# Designing a nanobody against the ribonuclease P protein

The surface this nanobody covers spans helices, strands and loops of the protein component of ribonuclease P from a Rhodobiaceae bacterium. Lysines and arginines are plentiful there, interspersed with tyrosines and aliphatic side chains.

Target sequence: MTTKQKEQKKTSKQQKIDKITKRSDYLRASKSKYSRSNSFIIQFYNRDDDLGPRYGVTATKKIGNAIKRNKAKRRIRNLVKDLLPKYGKNGYDYVFIAKENLINEDWEVLREESTSVLKDLKYE

Starting nanobody: QVQLQESGGGLVQPGGSLRLSCAASGLTDDTAPMGWFRQAPGKEREFVAMISLIDGLTDYADSVKGRFTISRDNGKNTVYLQMDSLKPEDTAVYYCAALELTLYGTAGRDSFNSWGQGTQVTVSS

Here is the predicted structure of the unmutated complex.
């Protein structure tokens, strides 16, 4: 590989998806559009800016104990890293709320479900 | 079909406290957003408080912030409104509300689609 090809590959692989950290931003997303799947609920909010997509991940005590909640959050973070660079819209905040099925589902089934959900979001 | 039953209303002096309860049945998702609204005589029904899909993520009308606290009982589909430092302006019929989620939609303060019958709160000397 030439130096140009390495730099191009490096640049195309360096897209970063920032995490939502403020309670007020989570609250704002919670009052906006949502879509449900078997494995999660996704909330999405138009910030009306040109910055990249951001994400939040949460799970409630109703999923189960701390081990189950941590597994669900870890699986969502991996989905976000894989899918949001491709399917996330600039200017949007995405909050994933884990459901119990997220813990137990086969990874490839979960990834395909998540891909379909992200592609079909009703932004209008 | 969702059914919501409020309780805990009554007469209280200014500065006093009251705790409202709302028992929900028939919810298809036990994490559905729930909230409280109120309607004073001669006024439009107004938002008071809501708890979102996420435990502990709550929203309040400015007029009640710091005085009212909404909470949800674990596993019982019961929502509470703790009302402290009550004022005569808080006098109203208080309604419990829930949002039954669909496949997609919006989950704002004006999206609630199930309502209780209301409970009277009167703050008077």
């Amino acid at each position: 590989m030439t130096t140009k090809q390495k730099e191009q590959k490096k640049t195309s692989k360096q897209q970063k998806i920032d995490k939502i950290t403020k309670r007020s931003d989570y609250l704002r997303a919670s009052k906006s559009k949502y879509s449900r799947s078997n494995s999660f609920i996704i909330q999405f909010y138009n910030r009306d800016d040109d910055l990249g997509p951001r994400y939040g991940v949460t799970a409630t005590k109703k999923i189960g104990n701390a081990i189950k909640r941590n597994k669900a959050k870890r699986r969502i973070r991996n989905l976000v890293k894989d899918l949001l660079p491709k399917y996330g819209k600039n200017g949007y905040d995405y909050v994933f709320i884990a459901k119990e099925n997220l813990i137990n589902e086969d990874w490839e089934v979960l990834r395909e479900e998540s891909t379909s959900v992200l592609k079909d979001l009703k932004y209008e | 079909q969702v059914q919501l039953q409020e309780s805990g209303g009554g007469l209280v002096q200014p500065g006093g406290s009251l705790r409202l309860s709302c028992a929900a049945s028939g919810l298809t998702d036990d994490t559905a957003p729930m909230g409280w609204f109120r309607q004073a005589p001669g006024k439009e029904r107004e938002f008071v408080a809501m708890i979102s899909l996420i435990d502990g993520l709550t929203d309040y009308a400015d007029s009640v912030k710091g005085r009212f606290t909404i909470s949800r009982d674990n596993g019982k589909n019961t929502v509470y409104l703790q009302m402290d430092s009550l004022k005569p302006e808080d006098t109203a019929v208080y309604y419990c509300a829930a949002l039954e989620l669909t496949l997609y939609g919006t989950a704002g303060r004006d999206s609630f689609n199930s309502w209780g019958q209301g409970t009277q709160v009167t703050v008077s000397s």

Residues are numbered sequentially along each chain, not by an antibody scheme. Every structure, and every gain, loss or tie described here, is calculated rather than measured.

At the start, the binder's CDR1 forms salt bridges with target R36 and K62. CDR2 lays hydrophobic side chains against target Y26, L27, I41 and I97, and CDR3 hydrogen bonds to the backbone of target S32, Y34 and R36. Each mutant is built from and compared with the working design, the best so far. All edits are in the binder.

## 1. L53F and G105D

This mutant is predicted to destabilize the complex greatly. Binder L53 packs against target I41 and I97, while G105 in CDR3 shares a backbone hydrogen bond with target Y34. The mutant has no reliable pose, so crowding by either larger side chain is only a guess. The starting sequence remains the working design.

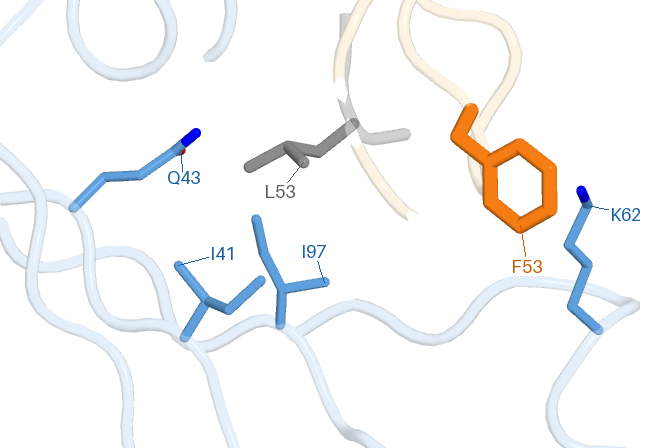
L53F overlaid on the earlier pose near target I41 and I97, with the old side chain gray, the new one orange and target residues blue. Here and below, any dashes link polar atoms that lie close in one sampled model; the text counts only contacts that most of the models share.

## 2. L57Q and G105K

The pair is computed to be very unfavorable and is dropped. Binder L57 in CDR2 rests on target R23, Y26 and L27, and again the mutant cannot be placed confidently. Both charges have now accompanied a large loss at binder position 105, hinting that having any side chain there may be the difficulty.

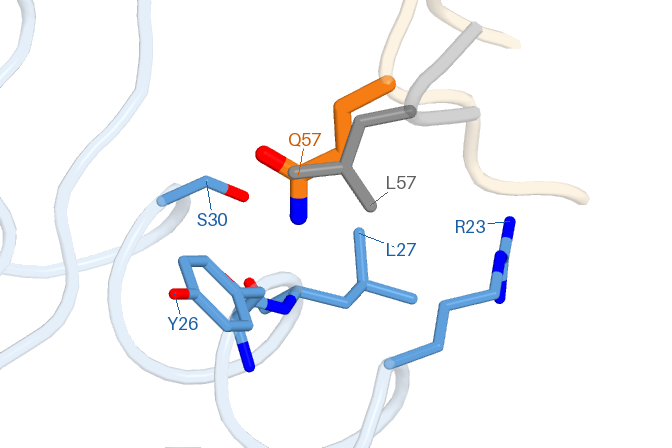
L57Q overlaid on the earlier pose, with target R23, Y26 and L27.

## 3. L57E and T58M

These edits are predicted to be very harmful, and neither is kept. Glutamate puts a charge where leucine covers target Y26 and L27, which could be costly. Binder T58 only grazes target R23 and L27, but without a dependable pose its share of the loss is unknown.

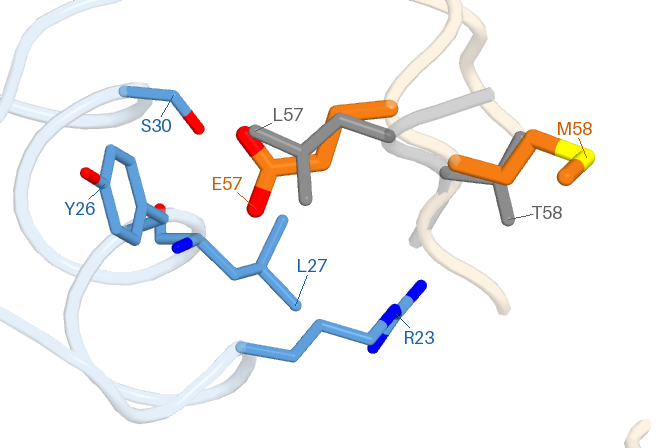
L57E and T58M overlaid on the earlier pose, with target R23, Y26 and L27.

## 4. P33H and D55L

Together these are predicted to stabilize the complex. In CDR1, P33 has no lasting target contact, whereas histidine packs on target S30 and hydrogen bonds to its backbone. In CDR2, D55 merely brushes target T60 and K61, whereas leucine packs on target Y26 and T58. Elsewhere, binder D29 gains contact with target K99, and binder M50 and A107 with target K31.

Two underused positions now contribute, plausibly through a polar group meeting the backbone and a hydrophobic one covering an aromatic ring. The credit cannot be divided, and both edits enter the working design.

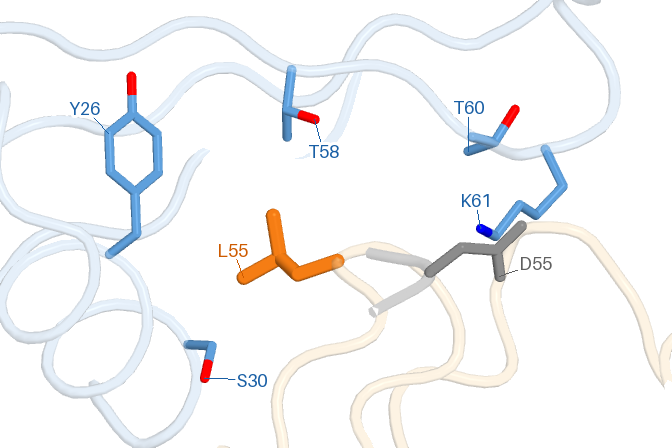
D55L with target Y26, T58, T60 and K61.

## 5. T58R, L103T and Y104L

The combination is computed to be unfavorable and is set aside. Binder R58 still hardly reaches target L27, and T103 keeps the backbone bond to target R36. Leucine at 104 retains contact with target S35 but loses the tyrosine's packing on target K122, so shorter reach may matter. Binder D29 also leaves target K99.

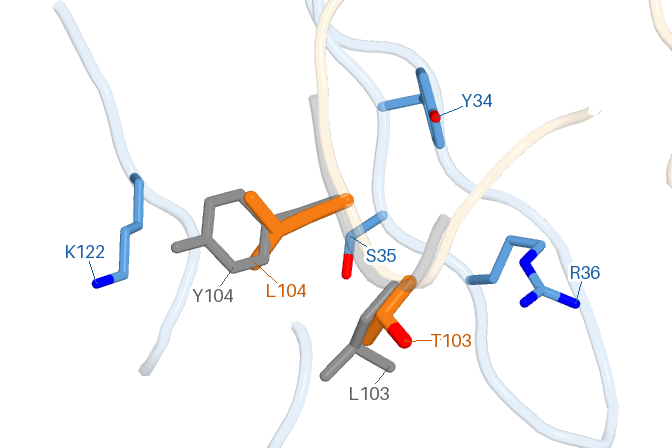
Y104L and L103T with target S35, R36 and K122.

## 6. D30I, L55M and G105D

A large destabilization is predicted, so the working design stands. Isoleucine at 30 still packs on target R36 but cannot form the aspartate's salt bridges to target R36 and K99. Binder M55 touches the same residues as leucine. Binder D105 keeps its backbone bond and adds packing on target Y34, yet binder L103 loses its bond to target R36, and D29 its contact with target K99. Lost charge pairing and a disturbed CDR3 are both plausible causes.

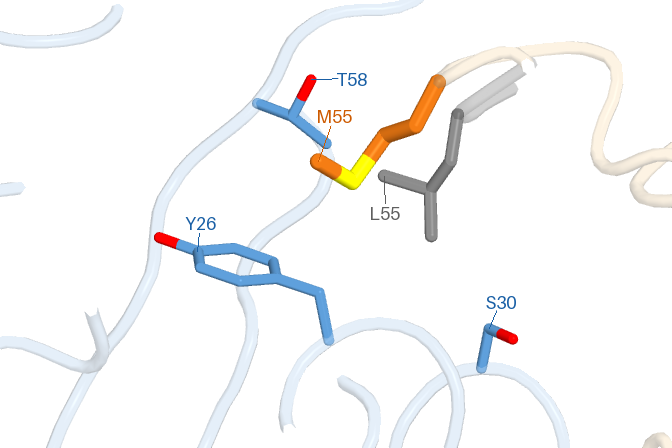
L55M with target Y26, S30 and T58.

## 7. T102G and Y104R

This mutant is predicted to be harmless but no better, and is not adopted. Glycine at 102 gives up the threonine's side-chain hydrogen bond to target Y34 while keeping backbone bonds to target Y34 and R36. Arginine at 104 packs on target S35 and K122 as tyrosine does, despite the lysine's like charge. Binder D29 loses target K99 here too, so that contact seems dispensable.

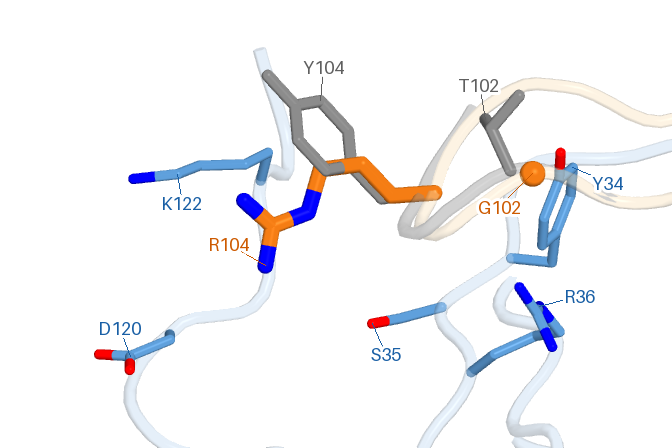
Y104R and T102G with target Y34, S35, R36 and K122.

## 8. A32Q and T102G

The computed effect is neutral, and the working design is unchanged. Binder A32 in CDR1 has no persistent contact, and glutamine only skims target S30, Q43 and I97. Binder G102 again holds both backbone bonds, suggesting that the main chain does the useful work there.

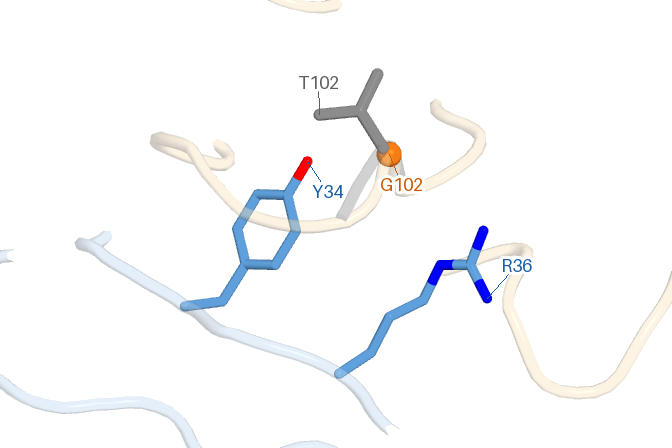
T102G with target Y34 and R36.

## 9. L57P, T58A and D59S

These CDR2 edits are predicted to be harmful and are discarded. Proline still packs on target R23 and L27, while alanine loses a marginal touch on target L27. Serine reduces the salt bridge with target K31 to a hydrogen bond. Weaker charge pairing or proline's backbone restriction may outweigh a new bond from binder L103's backbone to target S35.

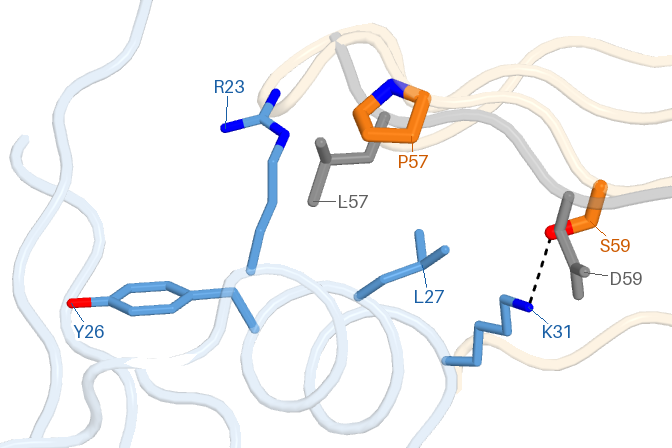
L57P and D59S with target R23, L27 and K31.

## 10. G56Q and L57Q

Stability is predicted to stay about the same, and neither edit is retained. Binder position 56 makes no regular contact before or after. Glutamine at 57 packs on target R23 and L27 like leucine, so this site can accept an uncharged polar group. That points toward G105K in mutant 2, although the working design has changed since.

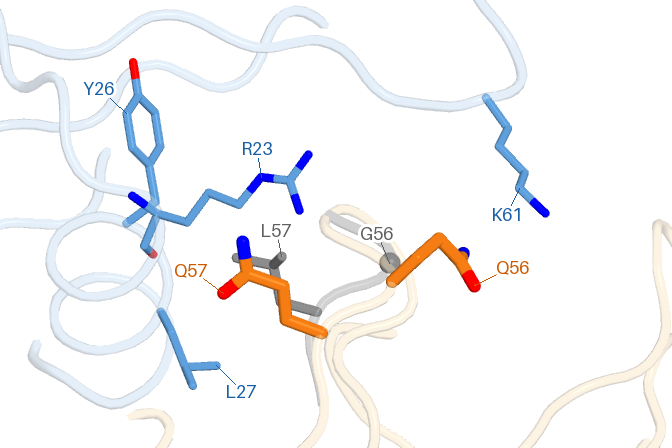
L57Q and G56Q with target R23, Y26, L27 and K61.

## 11. L57R, T58W and G105Y

This set is computed to be strongly unfavorable and is rejected. No trustworthy pose emerges. Arginine replaces a leucine lying against target R23 and might be repelled, tryptophan adds bulk at a marginal contact, and tyrosine replaces the CDR3 glycine bonded to target Y34. Any of them could be responsible.

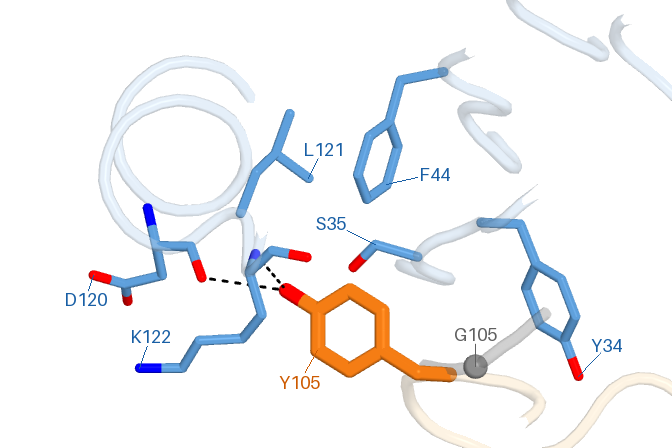
G105Y with target Y34, S35, D120 and K122.

## 12. D29N, T58M and G108Y

The three are predicted to destabilize the complex severely, and none goes forward. Binder D29 packs on target T60, K62 and K99, but neutral asparagine keeps only K62, perhaps because the lysines no longer attract it. Binder M58 remains peripheral. In CDR3, tyrosine at 108 packs on target K31 but loses the glycine's backbone bond to it, and binder A107 loses contact with that lysine.

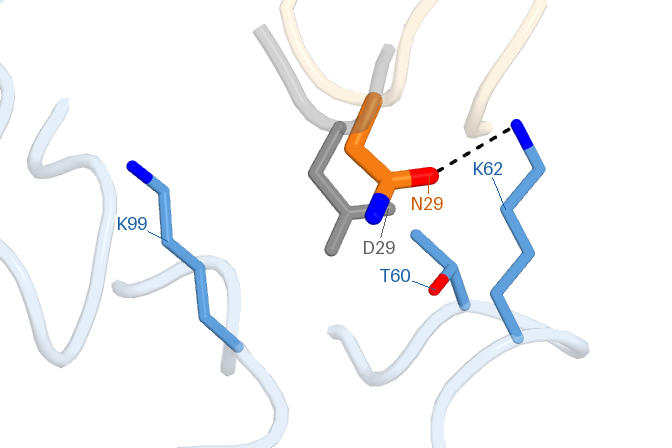
D29N with target T60, K62 and K99.

## 13. D29E, S52T and Y104R

This mutant is predicted to be helpful. Glutamate keeps the aspartate's contacts with target T60, K62 and K99 and adds a hydrogen bond to T60. It also packs on target E100 and bonds to its backbone, despite their like charges. Binder position 52 in CDR2 goes from no steady contact to lightly touching target L27 and S30, while R104 preserves the packing on target S35 and K122.

The longer acid is the likeliest contributor, though it is not tested alone. All three edits join the working design.

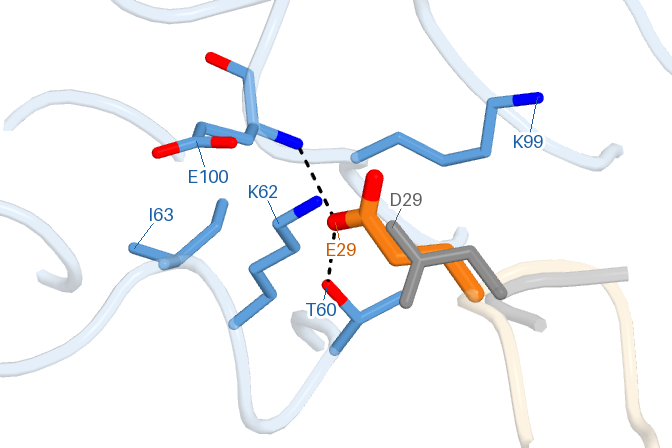
D29E with target T60, K62, K99 and E100.

## 14. L57V, L101N and L103D

The result is computed to be highly unfavorable, leaving the working design in place. Valine keeps target L27 but no longer reaches target R23 or Y26. Asparagine at 101 retains the leucine's contacts, though its polar amide probably suits target Y34 and I41 less well. Binder D103 adds a salt bridge to target R36, while E29 loses target T60 and its packing on target E100. A new salt bridge does not guarantee a net gain.

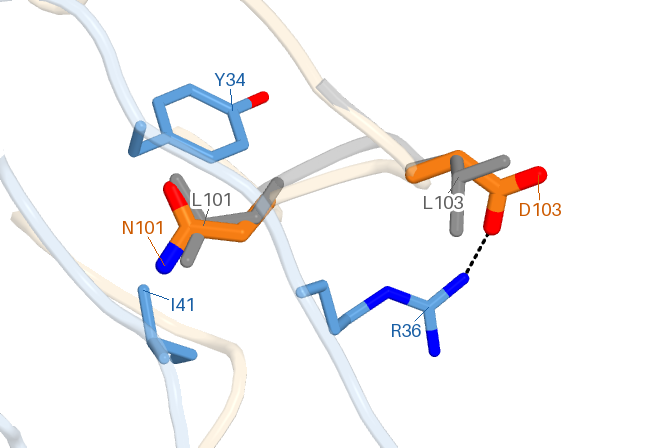
L101N and L103D with target Y34, R36 and I41.

## 15. E29D, H33R and R104T

These edits are predicted to destabilize the complex and are not kept. The shorter acid still bonds to target T60 but cannot reach target E100. Arginine at 33 keeps the bond to target S30 without the histidine's packing. Threonine at 104 gains a bond to the backbone of target Y34 but loses target K122.

Binder L27 and L103 gain contacts, yet binder T106, A107 and G108 lose some with target S32 and K31, suggesting that CDR3 shifts.

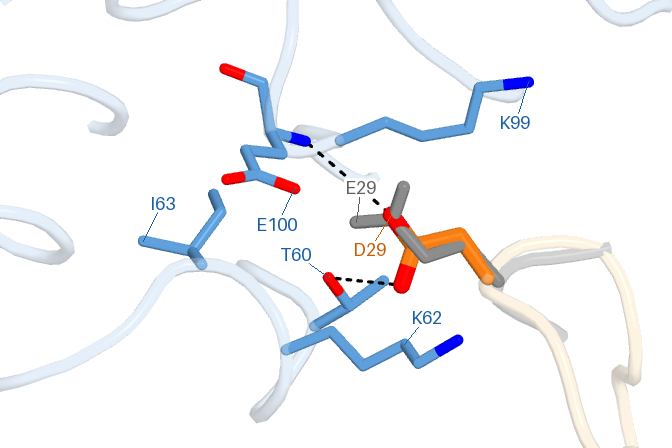
E29D with target T60, K62, K99 and E100.

## 16. T102G and G108D

The pair is predicted to be harmless, with no gain to carry forward. Binder G102 again sheds only the side-chain bond to target Y34. Unlike tyrosine in mutant 12, aspartate at 108 preserves the backbone bond to target K31. Binder A107 loses its packing on that lysine in both mutants, so the backbone bond may matter more.

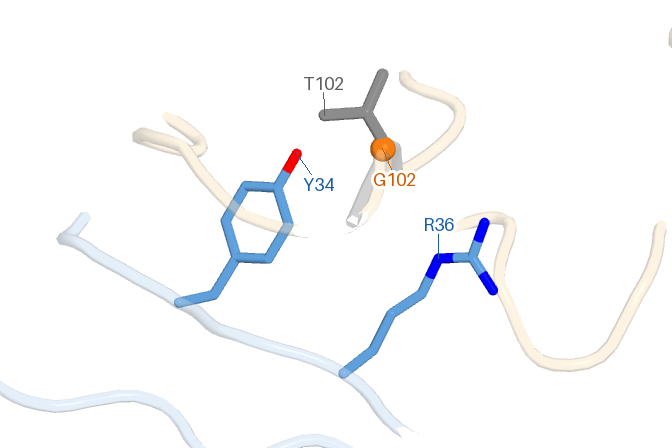
T102G with target Y34 and R36.

## 17. D30Q and L101W

This mutant is computed to be unfavorable and is left behind. Glutamine replaces salt bridges to target R36 and K99 with a hydrogen bond to R36. Tryptophan extends the packing on target Y34 and I41 to I97, but binder positions 101 and 102 both lose backbone bonds to target R36. The large ring may push the loop away, and the lost charge may add to the cost.

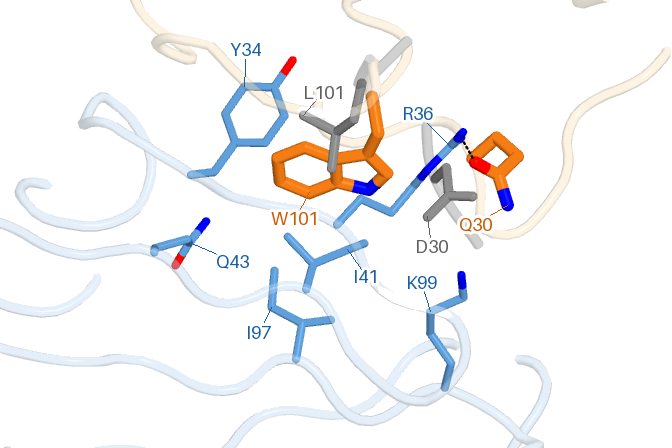
L101W and D30Q with target Y34, R36, I41, I97 and K99.

## 18. L57R, D59Y and L103Y

The edits are predicted to be very harmful and are not adopted. Binder R57 keeps only target L27, losing R23 and Y26. Binder Y59 packs on target K31 but gives up the salt bridge and the contact with target L27. Binder Y103 keeps its backbone bond and adds a hydrogen bond to target D120, while E29 loses packing on target E100. The CDR2 losses plausibly dominate.

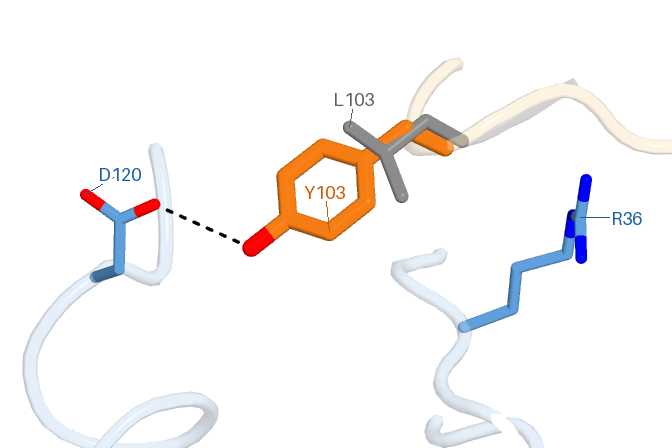
L103Y with target R36 and D120.

## What this target wants

The best design is mutant 13, carrying D29E, P33H, S52T, D55L and Y104R. Its complex is predicted to be far more stable than the starting one, with a confidently modelled interface.

Final nanobody: QVQLQESGGGLVQPGGSLRLSCAASGLTEDTAHMGWFRQAPGKEREFVAMITLILGLTDYADSVKGRFTISRDNGKNTVYLQMDSLKPEDTAVYYCAALELTLRGTAGRDSFNSWGQGTQVTVSS

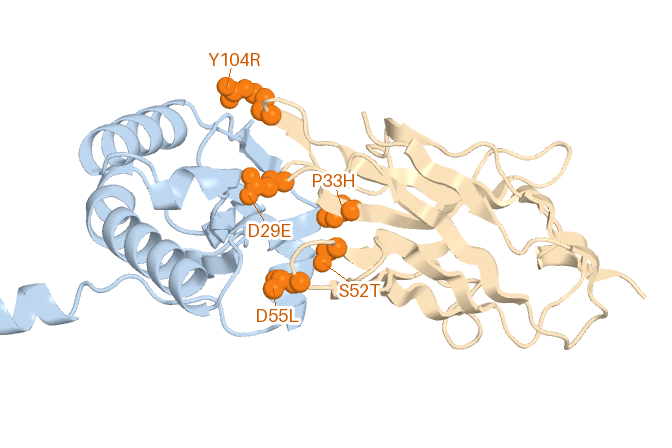
The final complex, with the target pale blue, the binder pale orange and side chains that differ from the start as orange spheres.

Because edits always come in groups, preferences at single positions are inferences. The predictions favor acids facing the target's basic residues: binder E29 near target K62 and K99, D30 pairing with target R36 and K99, and D59 with target K31. They also favor histidine at binder position 33, against target S30.

Hydrophobic packing comes from binder I54 on target T58 and I97, L55 on target Y26, L57 on target R23, Y26 and L27, and L101 on target Y34 and I41. Binder position 57 also tolerates glutamine.

In CDR3, the predictions favor preserving backbone bonds to target K31, S32, Y34 and R36. Binder position 102 can do without its side chain, while 104 appears to need the reach of tyrosine or arginine to meet target K122.

The changes to avoid, each seen only in mutants predicted to be less stable, are replacing binder G105 or T58, removing the acid at 29, 30 or 59, charging position 57, and putting a polar or bulky residue at 101.